Side-chain replacements in an antibody Fv against the probable mesentericin-Y105 immunity protein

A helix-borne tyrosine sat at the heart of this site on the probable mesentericin-Y105 immunity protein from Lactobacillales, surrounded by aliphatic side chains, serines and a few charges. All structures and outcomes described here were predicted by a model, and none was measured in an experiment.

Target sequence: MKKKYRYLEDSKNYTSTLYSLLVDNVDKPGYSDICDVLLQVSKKLDNTQSVEALINRLVNYIRITASTYKIIFSKKEEELIIKLGVIGQKAGLNGQYMADFSDKSQFYSVFDQ

Starting Fv: VH: QVQLQESGPGLVKPSETLSLTCTVSGFPNSGANWHWVRQAPGKGLEWLGVIDKSGTPTYNTPFTSRLTISVDTSKNQFSLKLSSVTAADTAVYYCAREPPFDFPHWGQGTLVTVSS VL: EIVLTQSPDFQSVTPKEKVTITCRASQSVFLVLHWYQQKPDQSPKLLIKHAAILQSGIPSRFSGSGSGTDFTLTINSLEAEDAATYYCQQAYDPPWTFGQGTKLEIK

Co-folded model of the target and the binder:
């Protein structure tokens, strides 16, 4: 419970800041997909069973999409993705095998236990 | 570049169907979402609904039983039909083109008066 | 439905002064909040998108801030042409909603 509150607030701050840095570039390949996933994650953060697992999937999606579309993040953007990555690493093994990390549909599923 | 023009009858009788068309020019119609918004005289803006790039409409809840939004991509047009109108539907009606996450282009608006 | 409440409803302002308009959402809208300016007999004009991003062609005296539920539009040095009604709008969750508007007049 207490640990969940700590990661939740940091995750909200990092995702919103990253969104604000990327959203003006949504006309470029890959950016609209990343911003869409950031938005879907924002809708799930308060109600997710595991913040760490959700953020792990988010970070992996971002990294794979950036590799696919050859996106080079700024220093500020990269720092935020790294901070999210530290949170996501707390998910352990369950976060590693939960979804195809390149698939956006994993973020549109209903919140289901 | 993108120009939006609303057209349709300026006067509609109560209980009939209000029908408007938004004609889009100066830009290929891919990748955008298309909105209808209205503003009653002296009142604020009211979102009616959107049709997305795949042709799927979403309507504001009070209008779900009366509103139809559609698109004809061959004519670069999208349309609004609002059935069973009353005097409360008197408003300036706007169409708007949205790239993801904003409303950068609005039409000029057209006043529709609902009166006997 | 997410309700947006603006404050103030009306303000009479001296040119060159700073104006602050607030928009409060009934629940979080993340950063998906936009600000519009509307002059009489004109369509709304986008000023600020995604809470803080200034739309191309909008003077730099306009700025936006906020996230979640509390948002602010600021005009740092009011010009006469800024007399208009200002609306906030959320596009986070359907139905998309607008604030009731803030009318600015010049003294």
């Amino acid at each position: 419970m207490k640990k969940k509150y700590r990661y939740l607030e940091d995750s909200k701050n990092y995702t919103s800041t990253l969104y604000s840095l990327l959203v003006d570039n949504v006309d470029k390949p890959g950016y609209s997909d990343i911003c869409d996933v950031l938005l879907q994650v924002s809708k799930k953060l308060d109600n997710t069973q595991s913040v760490e697992a959700l953020i792990n999937r988010l970070v992996n999606y971002i990294r794979i999409t950036a590799s696919t579309y050859k996106i080079i993040f700024s220093k500020k953007e990269e720092e935020l993705i790294i901070k999210l990555g530290v949170i996501g690493q707390k998910a352990g093994l369950n976060g590693q095998y939960m979804a195809d990390f390149s698939d956006k549909s994993q973020f549109y599923s209903v919140f289901d236990q | 570049q993108v120009q939006l023009q609303e057209s349709g009858p300026g006067l509609v009788k109560p209980s009939e169907t209000l029908s408007l068309t938004c004609t889009v020019s100066g830009f290929p119609n891919s990748g955008a979402n298309w909105h209808w918004v209205r503003q009653a005289p002296g009142k604020g803006l009211e979102w009616l609904g959107v049709i997305d790039k795949s042709g799927t409409p979403t309507y504001n809840t009070p209008f779900t039983s009366r509103l139809t939004i559609s698109v004809d991509t061959s004519k670069n047009q999208f349309s609004l039909k609002l059935s069973s109108v009353t005097a409360a539907d008197t408003a300036v009606y706007y169409c708007a083109r949205e790239p993801p996450f904003d409303f950068p282009h609005w039409g000029q608006g057209t006043l529709v008066t609902v009166s006997s | 439905e997410i309700v947006l409440t603006q404050s103030p409803d009306f303000q009479s302002v001296t040119p060159k002064e700073k104006v602050t308009i607030t928009c409060r959402a009934s629940q979080s809208v993340f950063l998906v909040l936009h600000w519009y300016q509307q002059k009489p007999d004109q369509s709304p004009k986008l000023l600020i998108k995604h809470a803080a991003i200034l739309q191309s062609g909008i003077p730099s005296r306009f700025s936006g801030s906020g996230s979640g539920t509390d948002f602010t539009l600021t005009i740092n040095s009011l010009e006469a042409e800024d007399a208009a009604t200002y609306y906030c709008q959320q596009a986070y969750d359907p139905p998309w909603t607008f604030g009731q508007g803030t009318k600015l007049e010049i003294k």

H: and L: mark the antibody's heavy and light chains, each numbered sequentially, and residues without a prefix belong to the target. At the start, L:F30, L:L31 and L:H50 gathered around that tyrosine, Y19, while L:K49 and L:D93 formed salt bridges with D24 and K43, respectively. Each variant was built on the running best and compared with it.

1. H:F101R put an arginine in CDR-H3 where a phenylalanine had rested against V23 and V26. The variant was a better predicted binder and became the running best. The arginine engaged a different patch, forming a salt bridge with D36 and lying against L39, while L:H50 gained a hydrogen bond to Y19. A long side chain with a charged tip probably suited this pairing of a leucine and an acid.

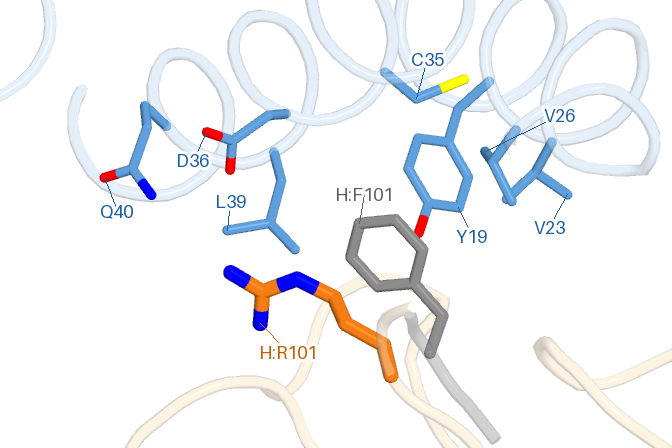
H:F101R near Y19, V23, V26, D36 and L39, with the old side chain in gray, the new one in orange and target residues in blue. The close-ups each come from a single predicted structure, whose polar contacts are dashed; the text goes by what most predictions agree on, which may be fewer bonds.

2. H:R101K exchanged that arginine, with its contacts to D36 and L39, for lysine. By the model, this variant was far less likely to bind, so the arginine stayed. No reliable pose emerged to inspect. Positive charge alone was apparently insufficient, and arginine's longer reach or its flat guanidinium group may have mattered.

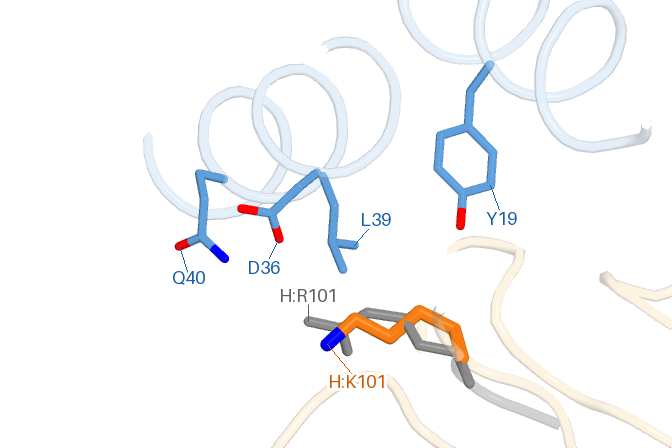
H:R101K with target residues Y19, D36, L39 and Q40.

3. H:N33D placed an acid in CDR-H1, at an asparagine that had no persistent contact with the target. Predicted binding was essentially unchanged, and the replacement was not kept. The aspartate also found no steady partner, which probably explains why the added charge made little difference.

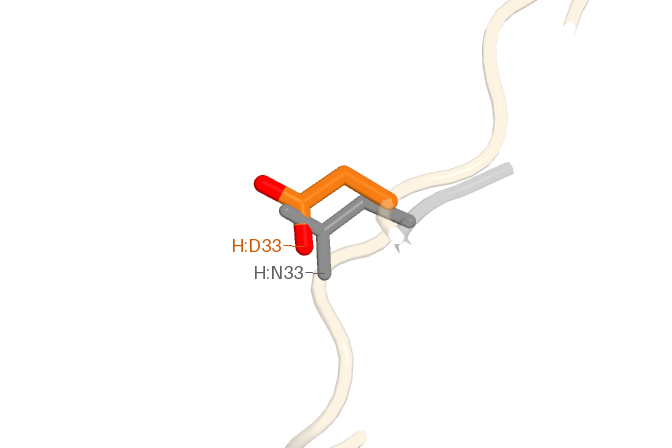
H:N33D, with no target residue near enough to draw.

4. L:F30V and L:D93I were made together. The CDR-L1 phenylalanine had covered S16, Y19, L39 and S42, and the CDR-L3 aspartate had paired with K43. The combination was predicted to destabilize the complex severely and was dropped. The model could not place this Fv with confidence. Losing a broad aromatic surface or a salt bridge could each have been costly, but their effects were not separated.

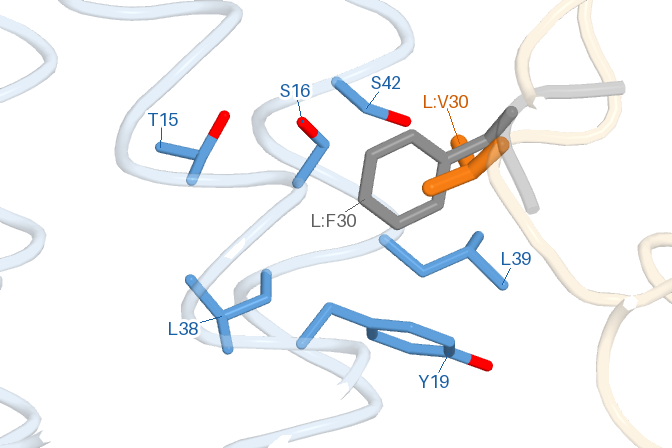
L:F30V, overlaid on the earlier design's pose, beside T15, S16, Y19, L38, L39 and S42.

5. H:P99S and L:P94K replaced prolines in CDR-H3 and CDR-L3, neither of which steadily touched the target. The model rated the variant more likely to bind, and both replacements were carried forward. Neither new residue made a lasting contact, but the neighboring H:P100 now met V26. Removing a proline may have let a loop settle differently, although the gain could not be assigned to either replacement alone.

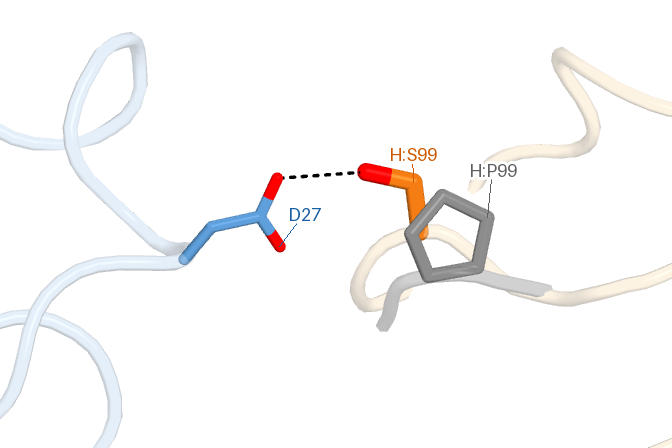
H:P99S beside target residue D27.

6. H:S99Y put a tyrosine in place of the new serine, which had no regular partner on the target. The variant was about as likely to bind, by the model, and serine was retained. The tyrosine leaned on D27 and hydrogen-bonded to it. Such a bond at the rim may only have repaid the cost of displacing water from the acid.

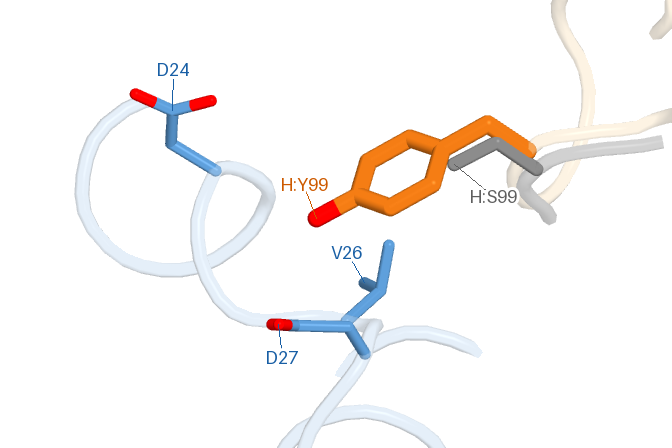
H:S99Y with target residues D24, V26 and D27.

7. L:I53V shortened a CDR-L2 isoleucine that lay against D24. It was predicted neither to stabilize nor to destabilize the complex appreciably, so the running best stood. Valine still reached D24, suggesting that the extra carbon was dispensable. Elsewhere, L:V32 picked up L39, and L:Y92 lost its hydrogen bond to S42.

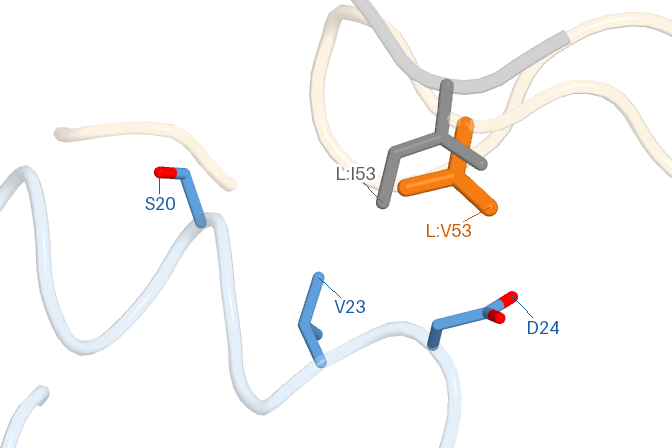
L:I53V next to S20, V23 and D24.

8. H:P100F introduced a phenylalanine at a CDR-H3 proline whose only contact was V26. This replacement was predicted to stabilize the complex and joined the running best. The ring kept V26 and extended across Y19, V23, S32, C35 and D36, while L:V32 came against L39. It seemed to fill a largely nonpolar hollow among these residues that proline had only bordered.

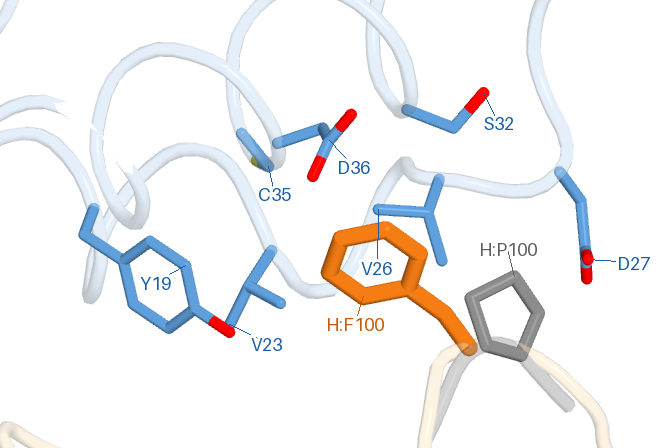
H:P100F among Y19, V23, V26, S32, C35 and D36.

9. L:H50M was combined with L:Y92A. The CDR-L2 histidine had touched Y19 and V23 and hydrogen-bonded to Y19. The CDR-L3 tyrosine had lain along L39 and K43, with hydrogen bonds to S42 and K43. The result was a far poorer predicted binder and was set aside. Methionine preserved the packing but not the bond to Y19, and alanine kept only a backbone hydrogen bond to K43. Either loss could have been responsible, and relief of the like-charge approach between H:R101 and K43 did not make up for them.

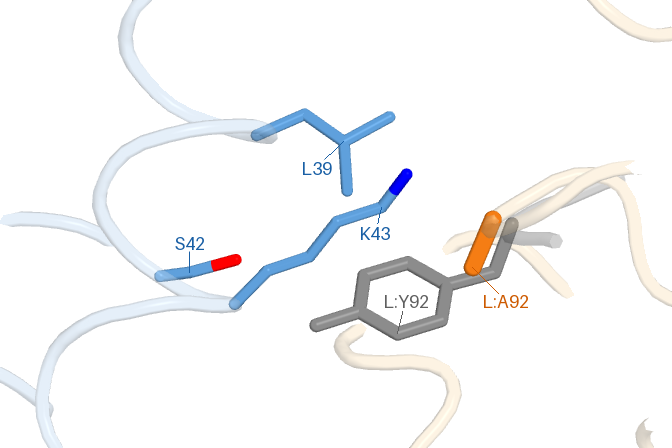
L:Y92A with target residues L39, S42 and K43.

10. L:V32Y enlarged a CDR-L1 valine that touched L39. The model made binding far less likely, and valine remained. With no dependable pose, the cause was uncertain. A plausible reading is that the space beside L39 could hold a small side chain, whereas a tyrosine crowded the surfaces apart.

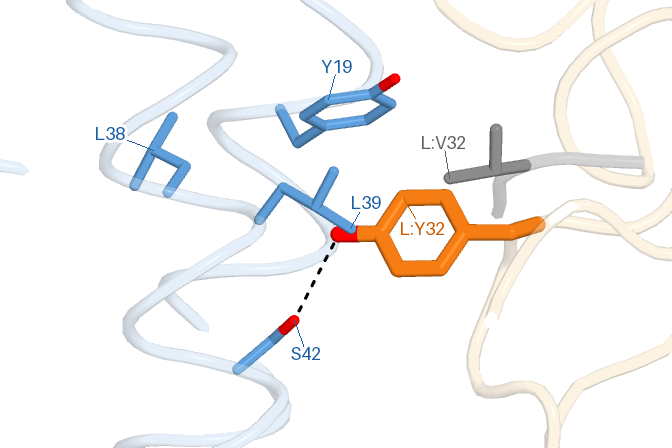
L:V32Y near Y19, L38, L39 and S42.

11. H:F100I substituted isoleucine for the ring that spanned Y19, V23, V26, S32, C35 and D36. It was predicted to destabilize the complex greatly, so phenylalanine was kept. Isoleucine reached only V26, and the bond from L:Y92 to S42 disappeared. Hydrophobicity alone seemed inadequate here, perhaps because a side chain branching close to the backbone could not follow the ring into the hollow.

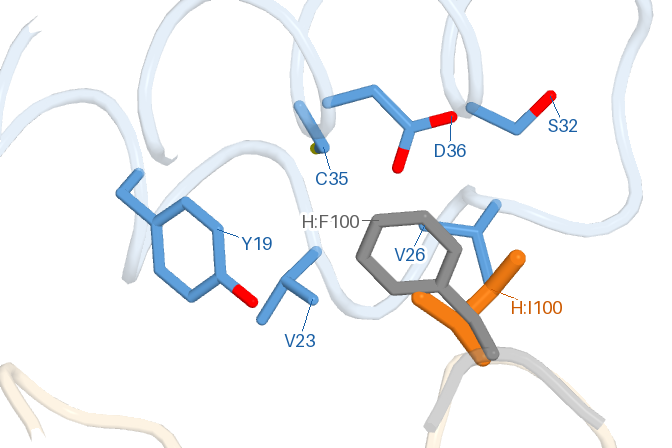
H:F100I among Y19, V23, V26, S32, C35 and D36.

12. L:L31G removed a CDR-L1 side chain that sat on S16, Y19 and S20. This gave a poorer predicted binder, which was not carried forward. Glycine merely grazed Y19, and H:R101 lost its salt bridge with D36. New contacts from H:F100 to L39 and from L:V32 to Y19 suggested that the interface had shifted without making up for the leucine's coverage of the helix.

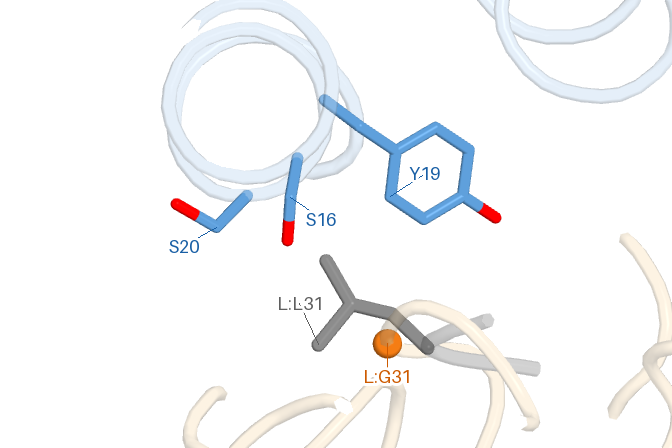
L:L31G beside S16, Y19 and S20.

13. L:K49Y came with L:Y92D. The framework lysine by now only brushed D24, while L:Y92 engaged L39, S42 and K43. Together they left the Fv less likely to bind, by the model, and neither was kept. L:Y49 hydrogen-bonded to D24, but L:D92 retained just its backbone bond to K43, and the salt bridge from L:D93 to K43 was lost. A second acid thus brought no extra charge pairing. The losses around K43 looked like the more probable cause, though neither replacement was tested alone.

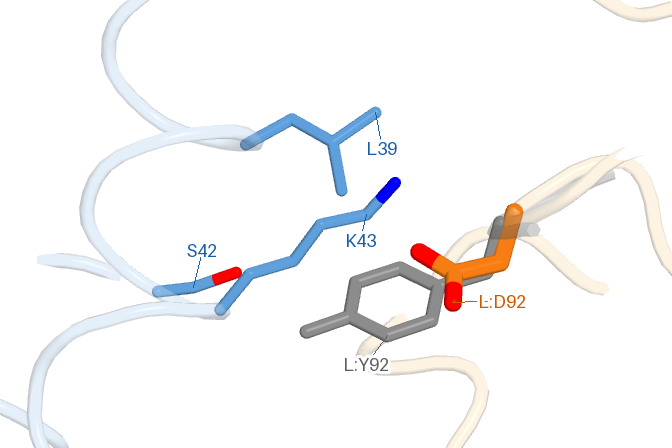
L:Y92D with target residues L39, S42 and K43.

14. L:I53Y set an aromatic ring where the isoleucine now touched both V23 and D24. The variant was a comparable predicted binder, and isoleucine stayed. Tyrosine held both contacts and added a hydrogen bond to the backbone of S20, while L:H50 stopped packing against Y19. These changes may have offset each other, but the similar result with valine suggested a tolerant position.

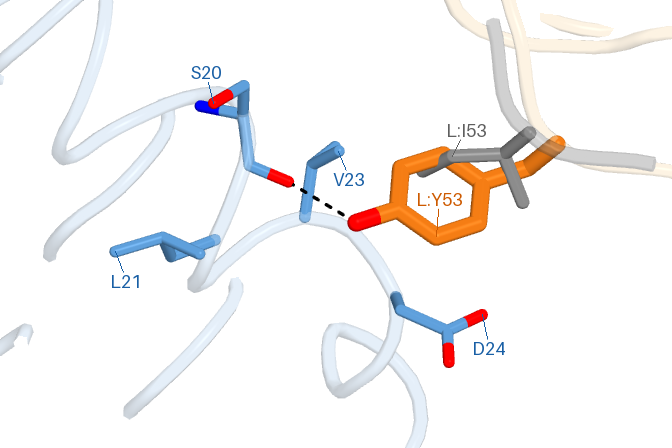
L:I53Y next to S20, L21, V23 and D24.

15. H:F100G stripped away the ring that contacted Y19, V23, V26, S32, C35 and D36. The replacement was predicted to destabilize the complex and was not adopted. Glycine scarcely reached V26, L:Y92 lost its bond to S42, and H:R101 no longer sat near K43. An emptied hollow was the likely cost. The contacts did not clearly explain why the penalty was smaller than with isoleucine, although glycine's flexibility may have helped the loop adapt.

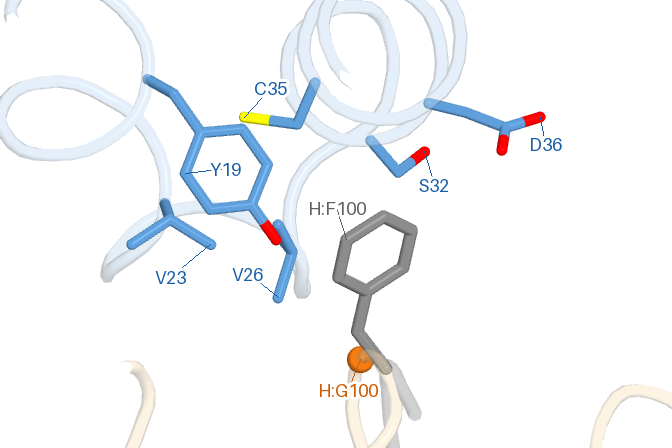
H:F100G among Y19, V23, V26, S32, C35 and D36.

16. L:K94Y replaced a CDR-L3 lysine that had no consistent target contact. The modeled likelihood of binding hardly moved, and lysine was retained. Tyrosine likewise found no steady partner. Both the H:R101 salt bridge to D36 and the L:Y92 bond to S42 were absent, a caution against treating either single contact as essential.

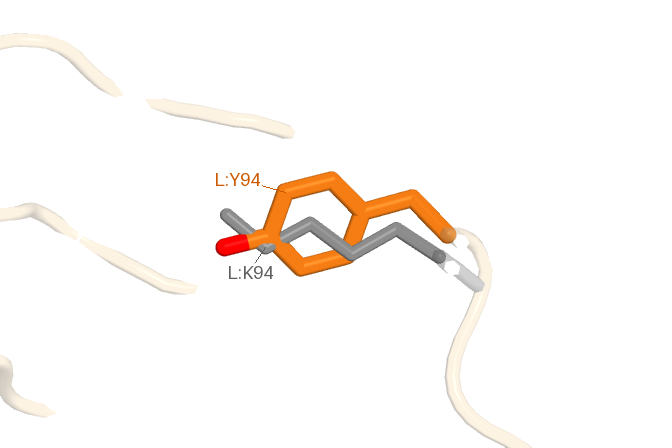
L:K94Y, with no target residue close enough to show.

The overall best was variant 8, which carried H:P99S, H:P100F, H:F101R and L:P94K. It was a far better predicted binder than the starting Fv, and its interface was modeled with confidence.

Final Fv: VH: QVQLQESGPGLVKPSETLSLTCTVSGFPNSGANWHWVRQAPGKGLEWLGVIDKSGTPTYNTPFTSRLTISVDTSKNQFSLKLSSVTAADTAVYYCARESFRDFPHWGQGTLVTVSS VL: EIVLTQSPDFQSVTPKEKVTITCRASQSVFLVLHWYQQKPDQSPKLLIKHAAILQSGIPSRFSGSGSGTDFTLTINSLEAEDAATYYCQQAYDKPWTFGQGTKLEIK

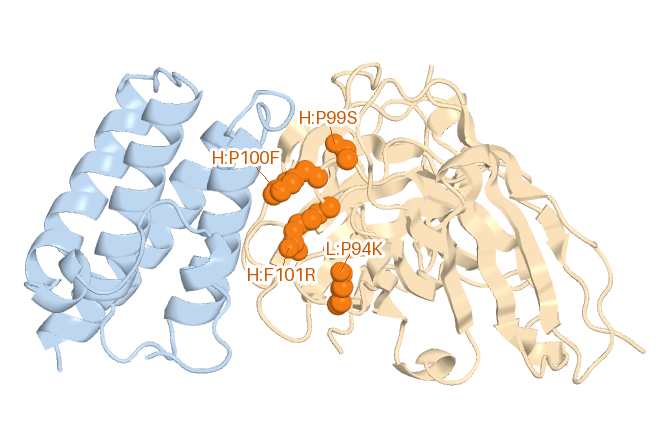
The whole final complex, with the target in pale blue, the Fv in pale orange and the side chains that differ from the start as orange spheres.

For this target, the predictions favored a CDR-H3 with phenylalanine at H:100, spanning the patch from Y19 and V23 to C35 and D36, and arginine at H:101, beside D36 and L39. On the light chain, they favored leucine at L:31 against the Y19 helix and a small residue such as valine at L:32. They also supported keeping aromatics at L:30 and L:92, a hydrogen-bonding histidine at L:50 and an acid at L:93 facing K43, though that evidence came only from paired replacements. The same caveat applied to removing the prolines at H:99 and L:94.

The changes to avoid, by the model, were trading the H:100 ring for a branched or absent side chain, using lysine at H:101, adding a bulky ring at L:32 and stripping L:31. H:33 and L:53 tolerated the replacements tried, as did H:99 and L:94 once their prolines were gone, but extra hydrogen bonds at the rim brought no predicted gain. Well-fitted coverage of the surface around Y19, V23 and L39 appeared to matter more.